User: The target is acyl carrier protein from Mycobacteriales.

Target sequence: MSDHISDALNSILEEDLDLSLADVTRSSLLIEDLGVDSVAFAIGVVAIEERLGVKLTEREMSQAASVGDLEDLIRSKVGS

Starting minibinder: SARRETERLIRIFEIVAENPLRMTEAEIDNFFRRVDKYVPARSVKRLLRELREEYKRLTREGLPPEEIVRRMLDRLREFLRQQ

All complexes here are computed models, so the binding outcomes drawn from them are predictions rather than measurements.

Is the design with R11M, I12W and E18K predicted to be a poorer binder than the starting one?

Reply: Yes, it is predicted to be poorer. In the starting binder's first helix, R11 and I12 rest against target V46, R11 forms a salt bridge with target E49, and E18 lies near the similarly charged target E58. The variant cannot be placed reliably on the target, so no single substitution can be blamed. The start remains the running best.

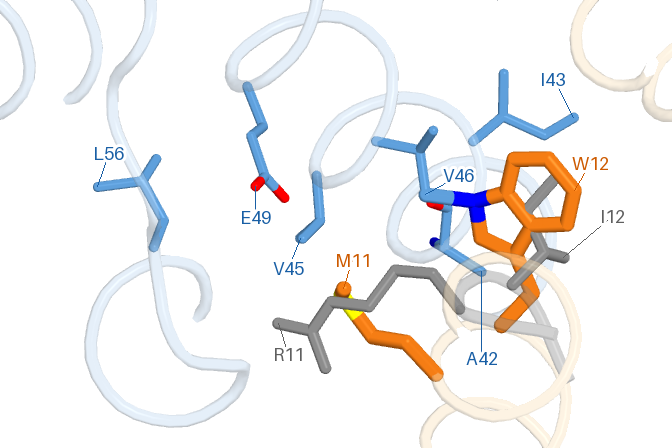
R11M and I12W near target V46 and E49, with old side chains in gray, new ones in orange and target residues in blue. Only one of the repeated predictions is pictured each time, with dashes for its possible hydrogen bonds; the description keeps to bonds found in a majority of the models.

User: Is the R8E design expected to bind more tightly or more loosely than the running best?

Reply: More loosely, in the prediction. Binder R8, in the first helix, lies against target V46 and forms a salt bridge with target E50. With glutamate there, no dependable complex emerges. A likely reason is that reversing the charge turns attraction to that acid into repulsion. R8 stays.

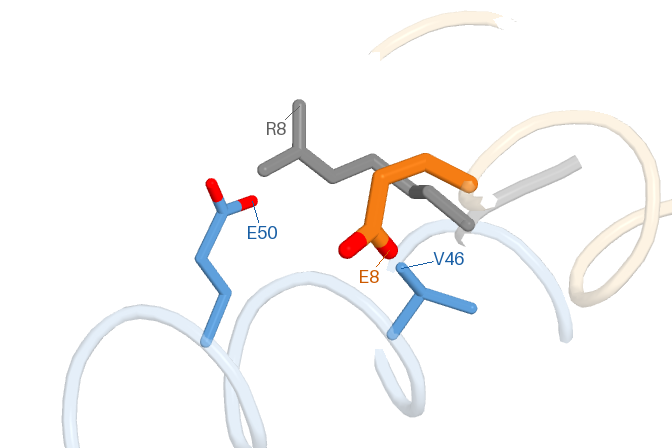
R8E beside target V46 and E50.

User: Does R34L make for a better or a worse predicted binder?

Reply: A better predicted binder. In the second helix, binder R34 pairs with target D37 and touches target A40 and I43. Leucine gives up the salt bridge and settles against target L17, D18 and I43, while binder F31 also reaches I43. A nonpolar side chain seems to suit the greasy surface of target L17 and I43. R34L joins the running best.

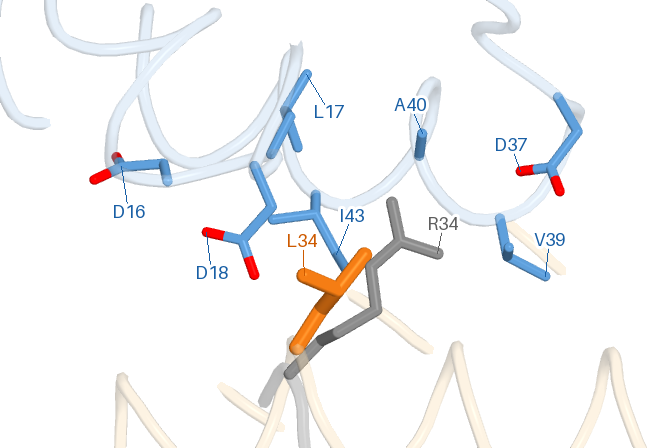
R34L among target L17, D18, D37, A40 and I43.

User: Is the E18R design a poorer binder in the models than the new running best?

Reply: No, it is modelled as about equivalent. Binder E18 sits against target E58, acid beside acid, whereas arginine only grazes that residue. Removing the apparent repulsion brings no clear benefit, and no salt bridge takes its place. E18 is kept.

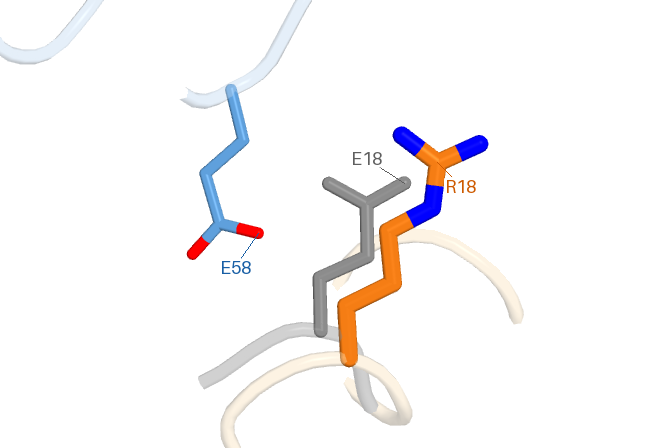
E18R near target E58.

User: Should V35W tighten or loosen binding, according to the predictions?

Reply: It is predicted to loosen it greatly. Binder V35, in the second helix, contacts target I43. Tryptophan touches both I43 and V46 on the target, but binder R11 loses its contact with V46 and binder Y38 its contact with I43. The large ring probably crowds its neighbours off the surface. V35W is dropped.

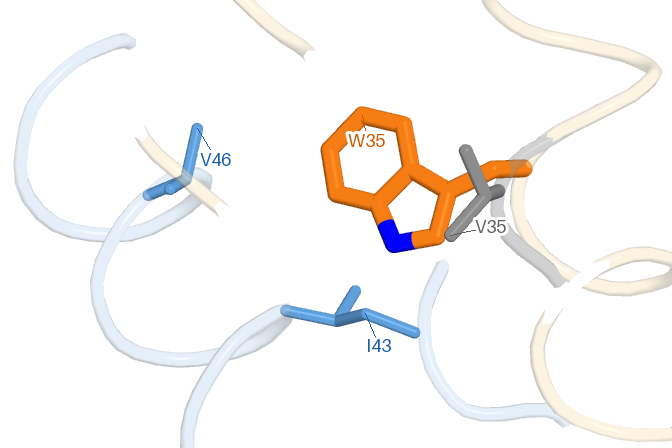
V35W with target I43 and V46.

User: Does Y38L turn this into a better or a worse binder?

Reply: A better one, as computed. Binder Y38, in the second helix, hydrogen-bonds to target D16 and leans on target D16 and I43. Leucine makes only a glancing contact with I43, so the contacts do not explain the gain. Y38L is carried forward alongside R34L.

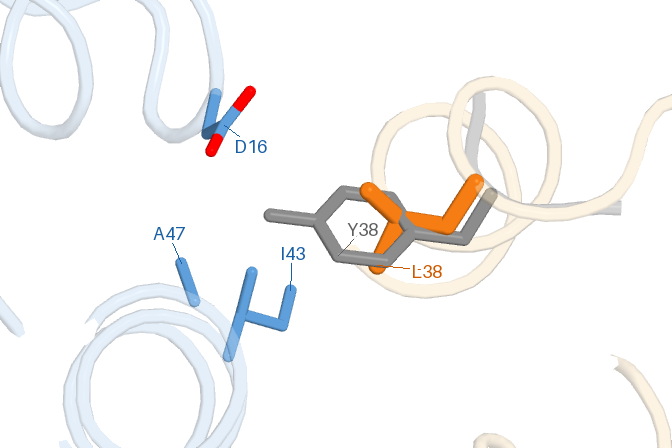
Y38L near target D16, I43 and A47.

User: Is the L34I design expected to be poorer than the running best?

Reply: Yes, its predicted binding is far poorer. Leucine and isoleucine at binder position 34 both touch target L17 and I43, so the partners alone give no reason. Isoleucine branches closer to the backbone, which may fit this site or the helix less well despite its identical mass. L34 stays.

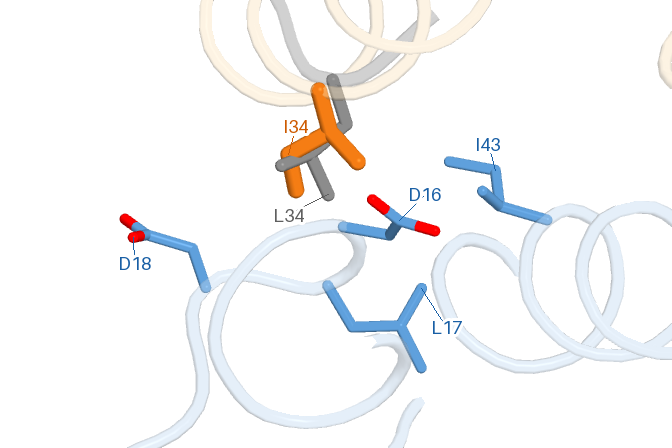
L34I among target D16, L17, D18 and I43.

User: With R8N, I12W and E18D together, does the design bind more tightly or more loosely?

Reply: Much more loosely, by prediction. Binder N8 replaces the salt bridge to target E50 with a hydrogen bond and touches target V46. Binder W12 meets target I43 and V46, as isoleucine does, and binder D18 has no lasting contact where E18 lies near target E58. The lost charge pair or the added bulk could be responsible, but their effects cannot be separated. None is kept.

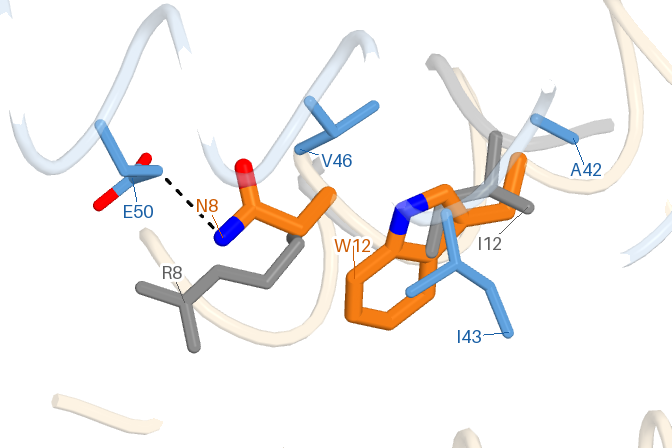
I12W and R8N with target A42, I43, V46 and E50.

User: Is the binder better or worse with R4H?

Reply: Neither; predicted binding stays comparable. Binder R4, early in the first helix, only brushes target E50, and histidine makes no persistent contact. The position appears too peripheral to matter much. R4 remains.

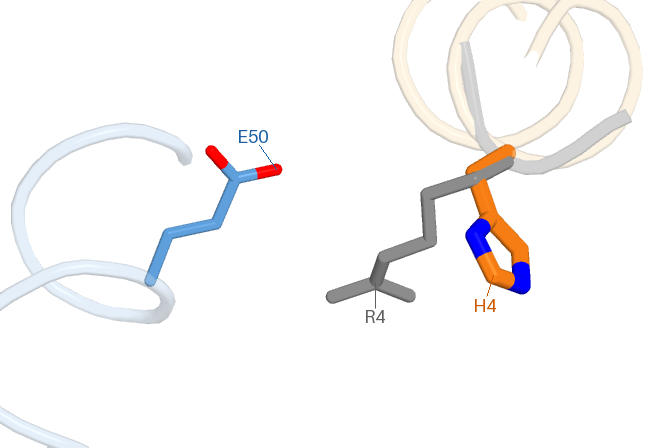
R4H near target E50.

User: Is the L21P design a poorer binder than the running best?

Reply: No, it is predicted to be better. Binder L21, in the loop between the first two helices, just skims target S38, while proline rests against target V39. Its ring offers a compact nonpolar surface and restricts the backbone, which may hold the loop in a useful shape. The running best now carries L21P, R34L and Y38L.

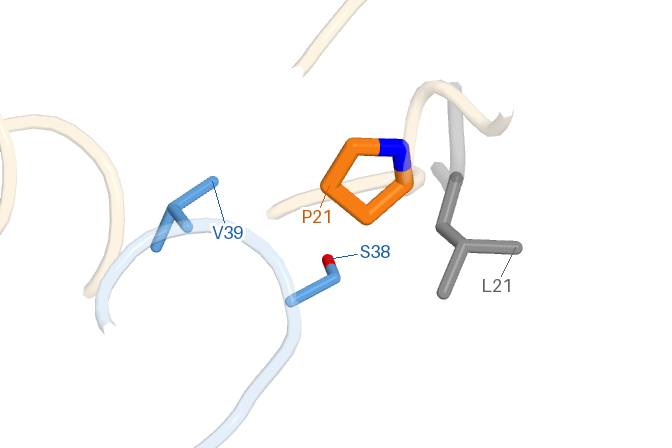
L21P beside target S38 and V39.

User: Does the I12F design hold the target more tightly or more loosely?

Reply: More loosely, in the models. Binder I12 sits on target V46, whereas phenylalanine lies on target A42 and I43. Binder R8, K37 and L38 gain contacts, but binder R11 comes away from target V46, and binder V16 and M23 from target V39. The aromatic ring may shift how the first helix and loop are seated. I12 is retained.

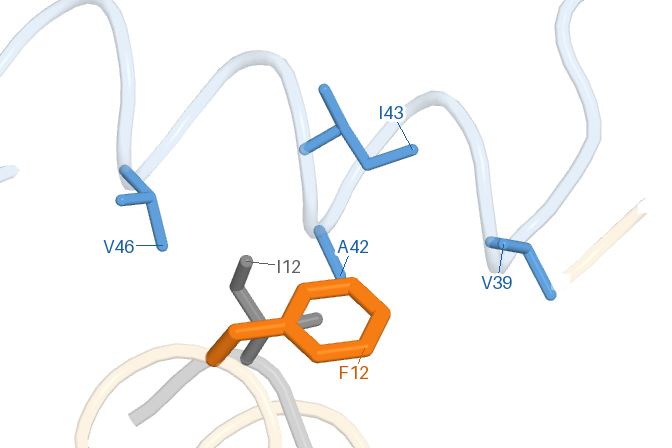
I12F among target V39, A42, I43 and V46.

User: Does R11E give a better or a worse binder?

Reply: Neither; it is computed to be comparable. Both side chains at binder position 11 touch target V46. Glutamate loses the salt bridge to target E49 and now faces it as a like charge, but pairs with target K55 instead. With both charges available nearby, the exchange plausibly evens out. R11 stays.

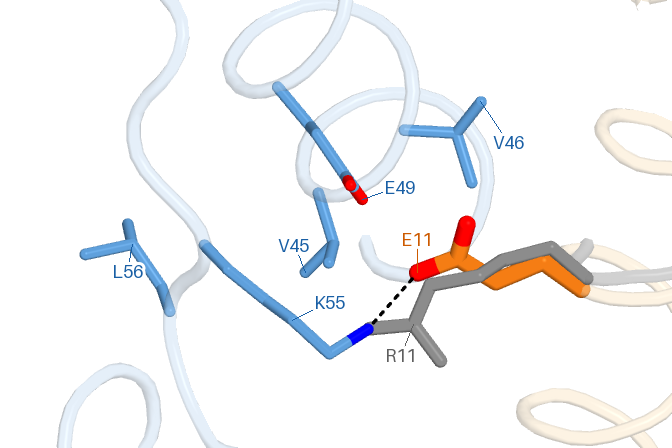
R11E with target V46, E49 and K55.

User: Is the F31N design predicted to be poorer than the running best?

Reply: No, its predicted binding is about equivalent. Binder F31, in the second helix, covers target V39 and I43. Asparagine keeps the V39 contact and adds a hydrogen bond to target D37, although binder P21 slips off V39. The polar bond may compensate for the lost packing. F31 is kept.

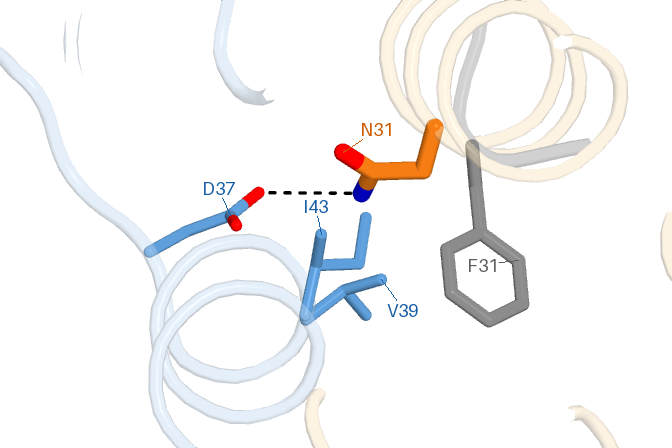
F31N near target D37, V39 and I43.

User: Do V16I, M23W and F31L together make binding tighter or looser?

Reply: Far looser, as predicted. Binder V16 in the first helix, M23 in the loop and F31 all converge on target V39. In the variant, I16 moves to target A42, W23 stays on V39 and hydrogen-bonds to target S38, and L31 keeps V39 but loses target I43. Binder I12 gains I43, yet binder R8 and R11 leave target V46, and P21 leaves V39. This suggests a disturbed fit, with no one substitution identifiable as the cause. All are discarded.

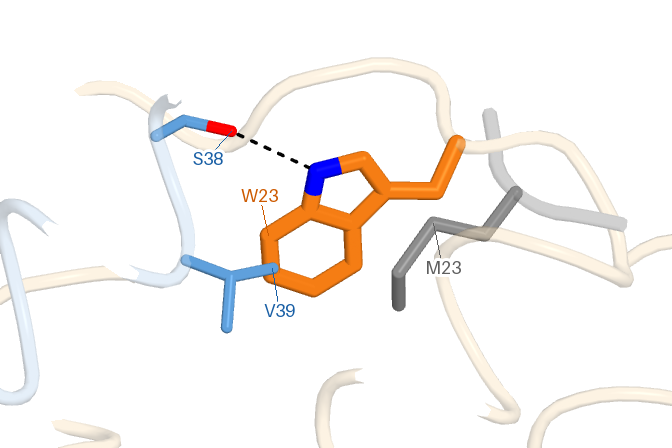
M23W beside target S38 and V39.

User: Does N19I make the binder better or worse?

Reply: Neither; it is expected to bind about as well. Binder N19, in the loop, lightly touches target S38, while isoleucine lies against target E58. Binder R8 shifts its packing from target V46 to E50, and binder I12 picks up target I43, without a clear net effect. N19 remains.

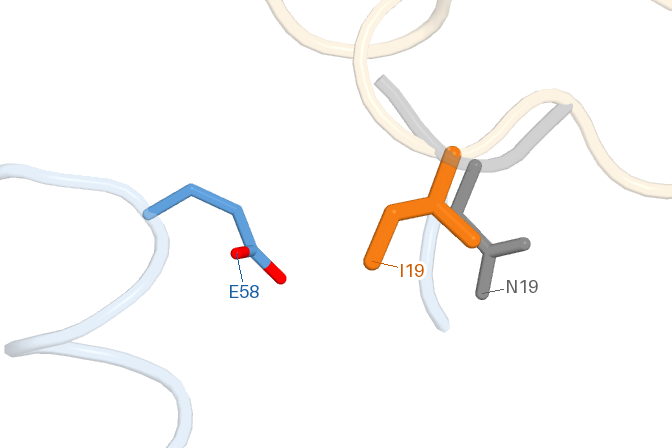
N19I near target E58.

User: Is the L34A design a poorer binder than the running best?

Reply: Yes, it is modelled as poorer. Binder L34 fits against target L17, D18 and I43, but alanine scarcely reaches target D16 and I43. Binder R33 also loses its salt bridge to target D18, though binder R8 adds packing against target E50. A methyl group is probably too small to cover this patch, so L34 stays.

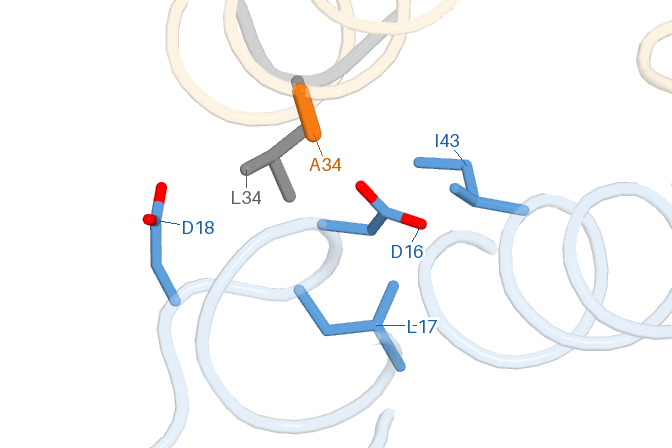
L34A among target D16, L17, D18 and I43.

User: Does the design with P21W, F31W and L34H bind more tightly or more loosely?

Reply: Much more loosely, according to the prediction. In the running best, binder P21 and F31 meet target V39, F31 and L34 meet target I43, and L34 also reaches target L17 and D18. The variant has no trustworthy bound arrangement, so its contacts are unknown. Larger rings and a more polar residue at 34 may spoil the fit, but their shares are unresolved. None is carried forward.

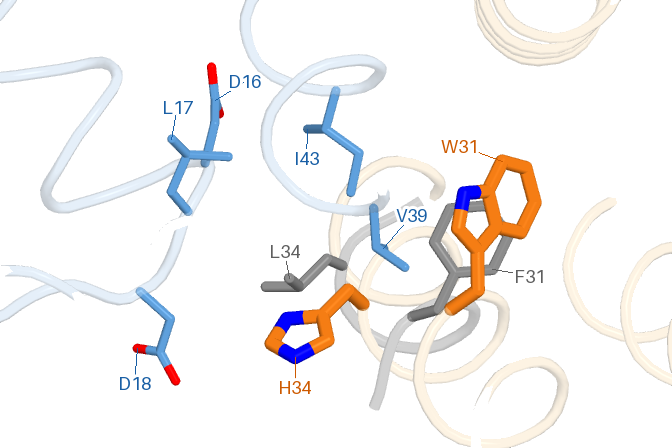
L34H and F31W with target L17, D18, V39 and I43.

User: Do I15V, V35L and L47F produce a better or a worse binder?

Reply: A better predicted binder. In the first helix, binder V15 keeps isoleucine's contact with target A42 but gives up target V45. Binder L35 touches target I43, as valine does, and binder position 47, in the third helix, has no stable target contact before or after. Elsewhere, binder I12 gains target A42, R8 moves its packing from target V46 to E50, and R11 switches its salt bridge from target E49 to E50. The helices may seat more favorably, though no substitution can take the credit alone. All three are kept.

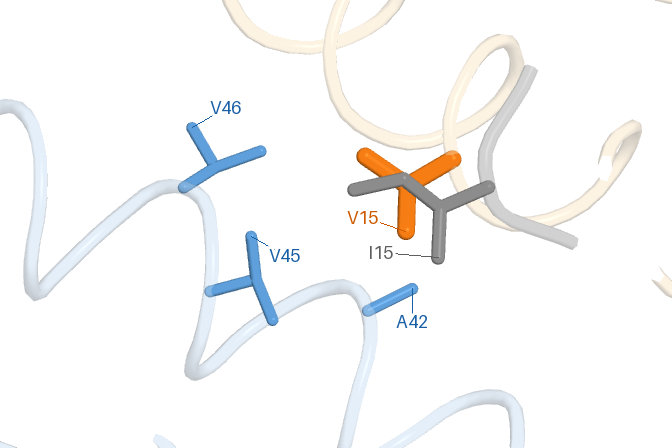
I15V near target A42, V45 and V46.

User: Which design ranks best overall?

Reply: The one carrying I15V, L21P, R34L, V35L, Y38L and L47F. It is predicted to bind far better than the start, and its interface is modelled with confidence.

Its sequence: SARRETERLIRIFEVVAENPPRMTEAEIDNFFRLLDKLVPARSVKRFLRELREEYKRLTREGLPPEEIVRRMLDRLREFLRQQ

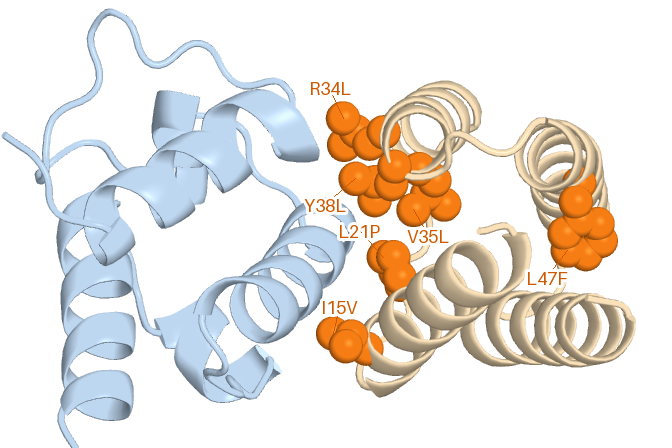
The whole final complex, with the target in pale blue, the binder in pale orange and side chains that differ from the start as orange spheres.

User: What does this target want from a binder?

Reply: The predictions favor moderately sized nonpolar side chains over the target's V39, A42, I43 and V46, extending to its L17. On the binder, that means isoleucine at 12 and leucine at 34, where shape appears crucial: arginine and alanine do worse, and isoleucine far worse. Leucine is favored over tyrosine at 38, and proline over leucine at 21, where it joins binder V16, M23 and F31 around target V39. Binder V15 and L35 cover target A42 and I43, but are supported only as a set with F47.

Around this patch, the favored design meets target acids with basic residues: binder R8 and R11 pair with target E50, and binder R33 and K37 with target D18. Position 8 is sensitive to charge reversal, whereas R11E and E18R each leave predicted binding about unchanged, as do R4H, N19I and F31N.

The predictions argue against an acid at binder position 8, bulky aromatics at 12 or 35, and replacing L34. Added contacts are no guarantee of tighter predicted binding, especially when neighbouring residues lose their hold on the target's nonpolar patch.